# Designing a minibinder for a TetR family regulator

A phenylalanine on one of the target's helices marks this site, with small residues around it and a glycine-containing loop nearby. The target is a TetR family transcriptional regulator from Actinomycetes, and the binder is a helical protein of 67 residues.

Target sequence: MPTPRGDAQRREQVLATALTVFATFGYRKTSMDAVAQAADISRPGLYFLFSSKQELFRATMRQELDKALEDVRAALAAPDSDLDARLVAALDAHLGRYVGTNLDEGVDALLEHDTTKLDSMYDDYRAAFRDALAGAISASGGTTGDVTPRQIAEVLAAAGEGWKHRVSDRPQFRDKLTLAVAVAMRP

Starting binder: SAEEMVEEIEEMLESGEISPREAFRIVIKMMMSGRKYNKALKALAKKVLKLMKEEDGDDDEDDDDDD

No experiment backs what follows: structures and outcomes alike are computed. Each design makes a few swaps in the parent, the best binder so far.

## 1. R21Y and D66Y

The binder's R21, in helix 2, forms a salt bridge with target D33 and a hydrogen bond with Q37. Its tail residue D66 pairs with target K53. What happens when both become tyrosine?

The modelled interaction gets weaker, so the parent stays. Y21 still rests against Q37, but both salt bridges vanish and the binder shifts, loosening its hold on target N102. The lost charge pairs may be responsible, though neither swap is tested alone.

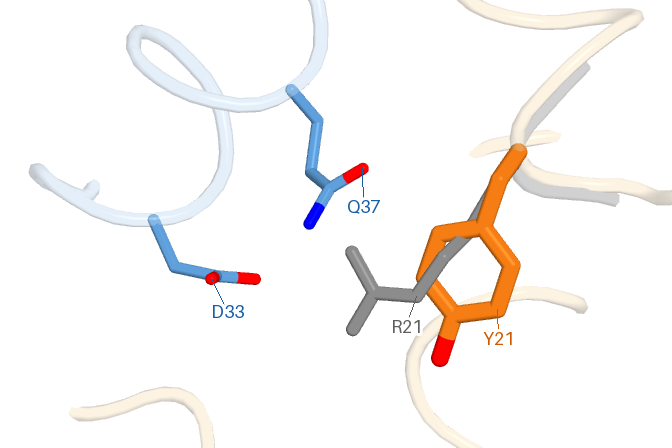
R21Y beside target D33 and Q37, with the old side chain gray, the new one orange and target residues blue. Only one of the repeated predictions is pictured each time, with dashes for its possible hydrogen bonds; the text follows the consensus of the predictions, so the two can differ.

## 2. R25E and M31L

In helix 2, R25 leans on target Q37, while M31 touches target T24, N102 and L103. How do glutamate and leucine compare?

Predicted binding is about the same, and neither is kept. L31 loses L103 and E25 approaches the like-charged target D40, but new hydrogen bonds to target G100 and N102 may compensate.

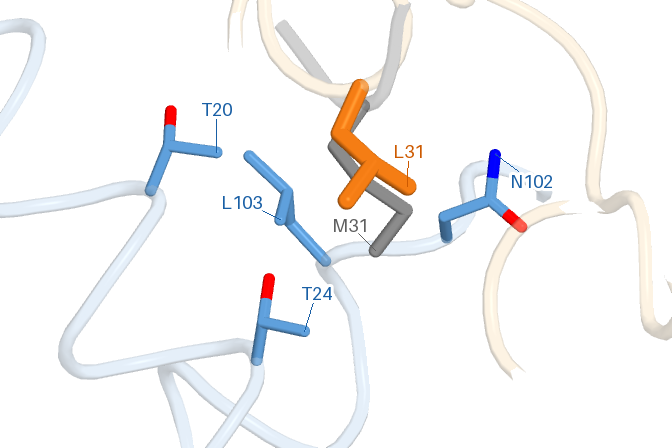
M31L with target T20, T24, N102 and L103.

## 3. K36E and Y37K

In the loop after helix 2, K36 lies against target G100 and Y37 grazes target N102. What does rearranging this loop's charges do?

It is predicted to boost binding greatly, and this design becomes the parent. K37 makes a backbone-to-backbone hydrogen bond with target G100, packs against G100, T101 and D104, and forms a salt bridge with E105. E36 hardly reaches the target. A lysine plausibly suits this acidic stretch, although the swaps share the credit.

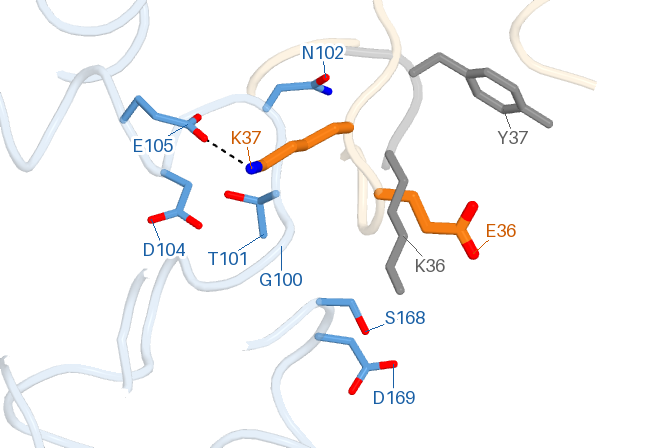
Y37K and K36E with target residues including G100, T101, N102, D104 and E105.

## 4. M31T, K46H and L49Y

M31 now touches target T24 and N102. In helix 3, K46 brushes target F25 and L49 packs against it. How does the binder fare with a threonine and two rings?

It is a better predicted binder, and all three swaps carry forward. T31 settles against target T20 and L103. H46 and Y49 both contact F25 while hydrogen bonding to the target's backbone, H46 at T24 and Y49 at K29 and S31. Rings with polar groups probably suit an aromatic residue bordered by accessible backbone.

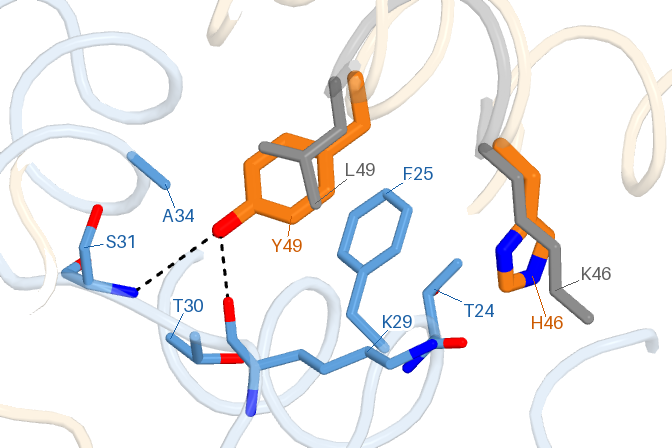
L49Y and K46H with target T24, F25, K29, T30, S31 and A34.

## 5. F24N and Y49I

The binder's F24, in helix 2, covers target F25, A34, Q37 and A38. Y49 touches F25, A34 and nearby backbone. What follows from asparagine and isoleucine here?

The modelled interaction gets far weaker, and both swaps are dropped. N24 scarcely reaches the old partners, and I49 retains only F25. Removing both rings likely leaves this largely nonpolar patch poorly covered, and isoleucine has no hydroxyl for hydrogen bonding.

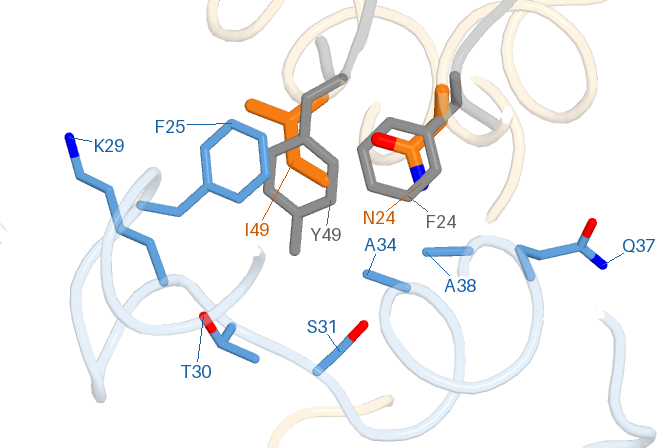
F24N and Y49I with target residues including F25, K29, S31, A34, Q37 and A38.

## 6. E17A and D58E

Neither E17, in the loop before helix 2, nor D58, in helix 4, has a steady target contact. What effect do alanine and glutamate have?

This design outperforms the parent in silico and replaces it. The new residues make no lasting contact either, so the interface offers no explanation.

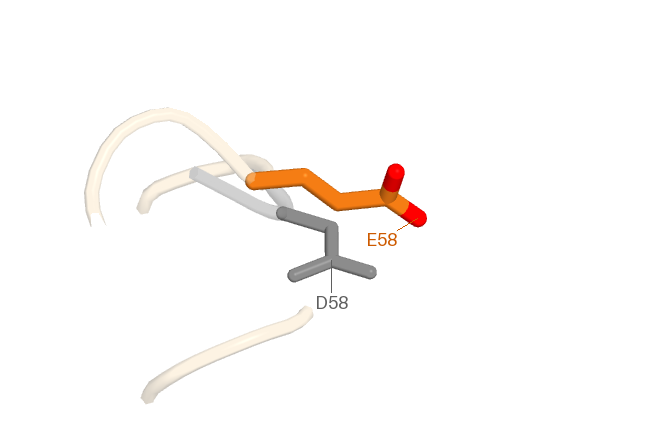
D58E, with no target residue near enough to draw.

## 7. M32K and D64V

M32, in helix 2, lies across target A16, T17 and T20, while D64 in the tail has no steady partner. How do lysine and valine perform?

The pair is predicted to diminish binding and is set aside. K32 keeps A16 and T20 and hydrogen bonds to T17, and V64 skims target K53. These modest changes reveal no clear cause.

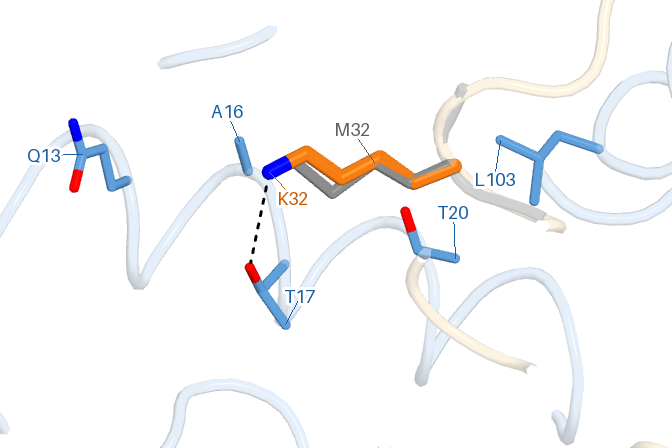
M32K with target Q13, A16, T17, T20 and L103.

## 8. K53R, D59F and D66L

The binder's K53, in helix 3, just reaches target K29. D59 in helix 4 and D66 in the tail now lack steady contacts. What do arginine and two hydrophobic residues change?

Predicted binding holds level, and the parent remains. R53 hydrogen bonds to the backbone of target K29 without evident benefit, while F59 and L66 find no surface to settle on.

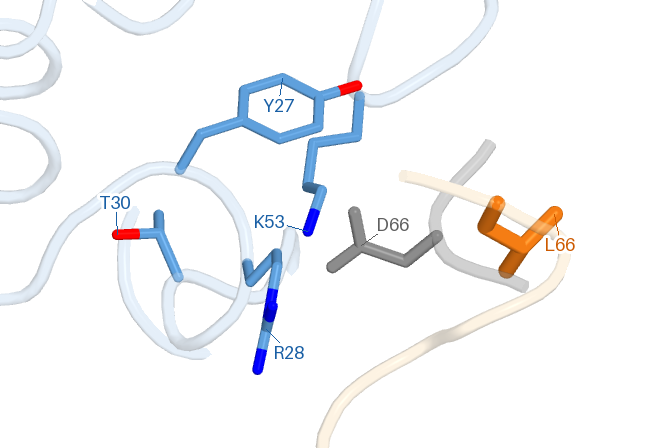
D66L with target Y27, R28, T30 and K53.

## 9. R21K and E61D

In this parent R21 simply packs against target Q37, and E61 in helix 4 has no regular partner. What comes of swaps that preserve charge?

The two designs are comparable in silico, so nothing carries forward. K21 maintains the Q37 contact, probably through its similarly long side chain, and D61 touches target S31.

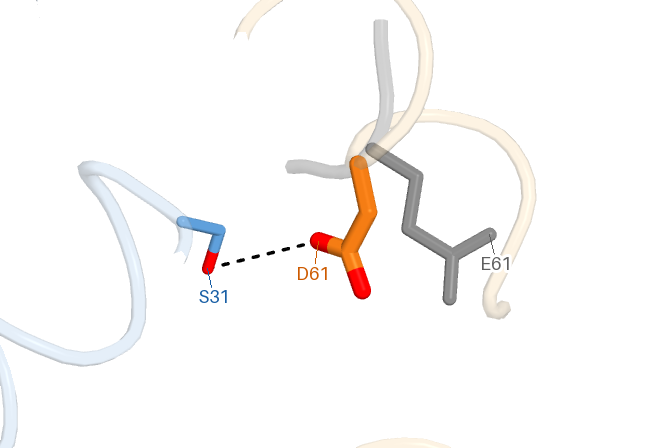
E61D with target S31.

## 10. R35Q and E36H

Loop residues R35 and E36 hover at the edge of target G100 and T101, with E36 also near N102. How does the complex respond to glutamine and histidine?

Its predicted stability barely moves, and the parent is retained. The new residues are just as peripheral, suggesting that neither original charge is essential.

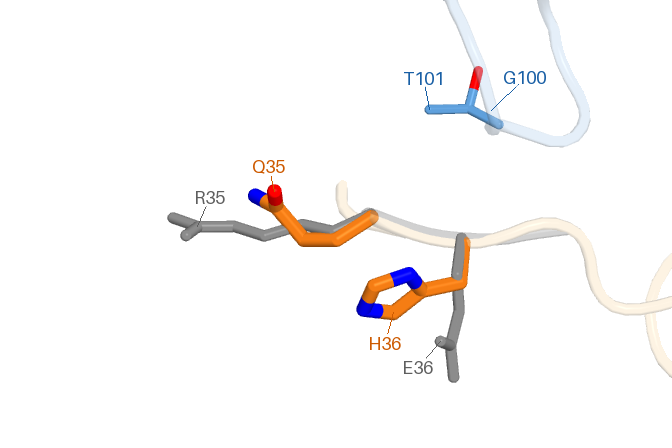
E36H and R35Q with target G100 and T101.

## 11. M5R and M32K

M5, in helix 1, has no steady contact, and M32 spans target A16, T17 and T20. What does lysine at 32 do alongside arginine at 5?

The modelled interaction is essentially unchanged, and neither swap is adopted. R5 stays off the target, while K32 repeats its contacts from design 7. That earlier decline therefore cannot confidently be blamed on lysine alone.

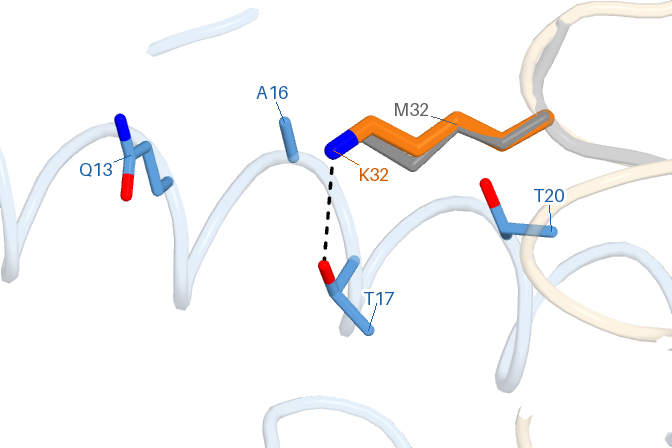
M32K with target Q13, A16, T17 and T20.

## 12. R21K, E61D and D64V

R21 rests on target Q37, whereas E61 and D64 lack steady partners. What happens when a tail valine joins the swaps of design 9?

The result matches the parent in silico and is not kept. K21 holds Q37, and D61 and V64 stay unengaged. A salt bridge appears between binder D60 and target R43, with no apparent payoff.

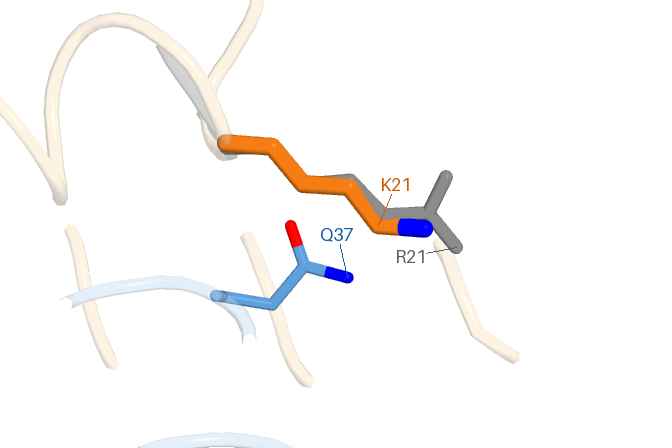
R21K with target Q37.

## 13. E61D and D64V

E61 and D64 both sit clear of the target. How do their swaps fare with R21 left in place?

Predicted binding is again similar, so the parent stands. D61 finds no partner and V64 only grazes target K53. Valine at 64 does not seem to explain design 7 by itself either.

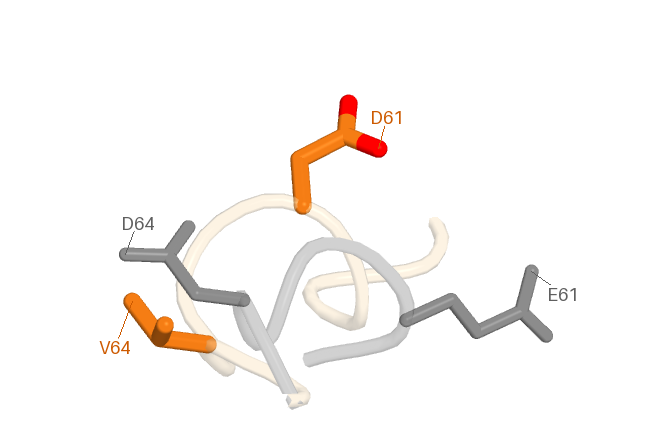
D64V and E61D, with no target residue close enough to show.

## 14. I28V and T31R

In helix 2, I28 nestles among target T20, V21, F25 and A38, and T31 meets target T20 and L103. What if one shrinks and the other grows?

The swaps are predicted to destabilize the complex and are discarded. V28 loses F25. R31 leaves T20 and L103 to form hydrogen bonds with target T24 and the N102 backbone. The lost packing may outweigh those bonds, though either swap could be the cause.

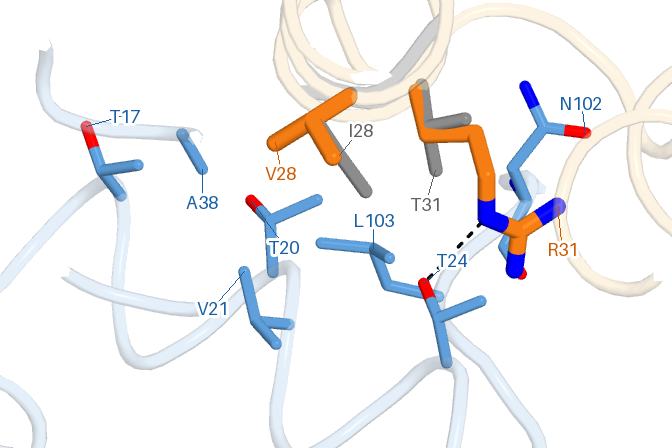
I28V and T31R with target residues including T20, V21, T24, A38, N102 and L103.

## 15. T31M and K37Y

T31 contacts target T20 and L103, while K37 lies along target G100 and T101 and pairs with E105. What does restoring the starting residues do?

The design underperforms in silico, leaving the parent in place. M31 moves to target T24 and N102. Y37 keeps the backbone bond to G100 and touches N102, but cannot form the salt bridge. This fits a role for the lysine's charge, although the change at 31 may contribute.

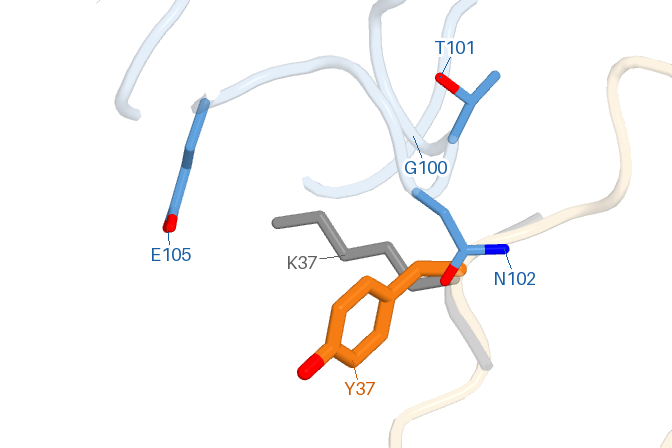
K37Y with target G100, T101, N102 and E105.

## 16. M32Q and D60P

M32 packs against target A16, T17 and T20, and D60 in helix 4 has no steady contact. How do glutamine and proline fare?

Predicted binding stays roughly where it was, and the swaps are not retained. Q32 keeps only T20 and P60 remains unengaged, suggesting some tolerance at both positions.

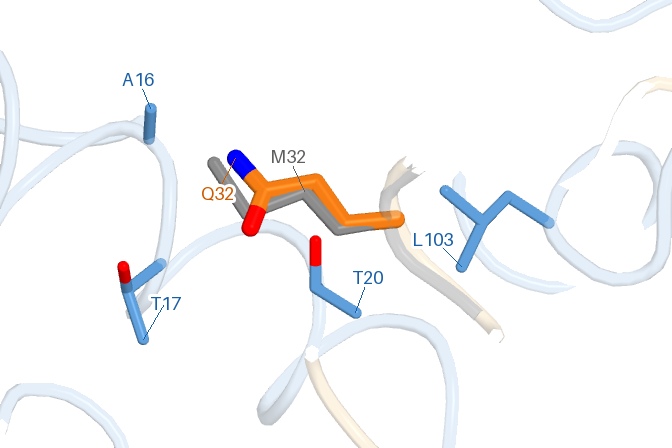
M32Q with target A16, T17, T20 and L103.

## What the target asks of a binder

Design 6 is the best overall, carrying E17A, M31T, K36E, Y37K, K46H, L49Y and D58E. It is a far better predicted binder than the start, with a confidently modelled interface.

Final binder: SAEEMVEEIEEMLESGAISPREAFRIVIKMTMSGREKNKALKALAHKVYKLMKEEDGEDDEDDDDDD

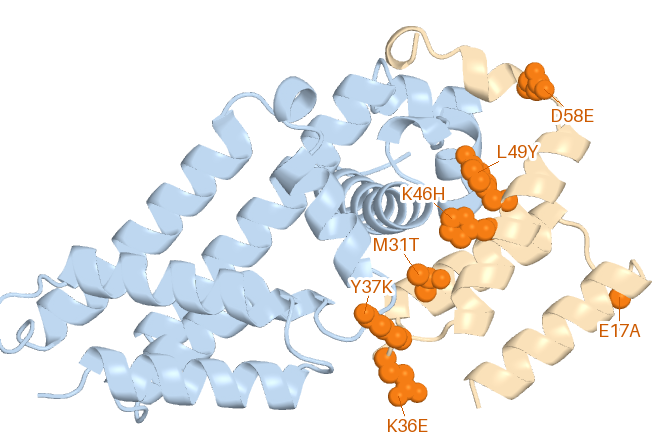
The final complex, with the target pale blue, the binder pale orange and side chains that differ from the start as orange spheres.

The predictions favor surrounding target F25 with an aromatic residue at binder position 24, isoleucine at 28, and rings at 46 and 49 that can also hydrogen bond to backbone. At the target's G100 loop, they favor lysine at binder position 37, within reach of target E105. Between these patches, a compact threonine at 31 fits against target T20 and L103, with methionine at 32 beside it, though that position is less exacting. Arginine or lysine serves at 21, against target Q37.

The predictions argue against removing the rings at 24 and 49 together, shrinking 28 while enlarging 31, reverting 31 and 37, or placing tyrosines at 21 and 66. Hydrophobic swaps in the acidic end of the binder bring no predicted gain. Because every design combines swaps, these preferences are firmer for the combinations than for any single residue.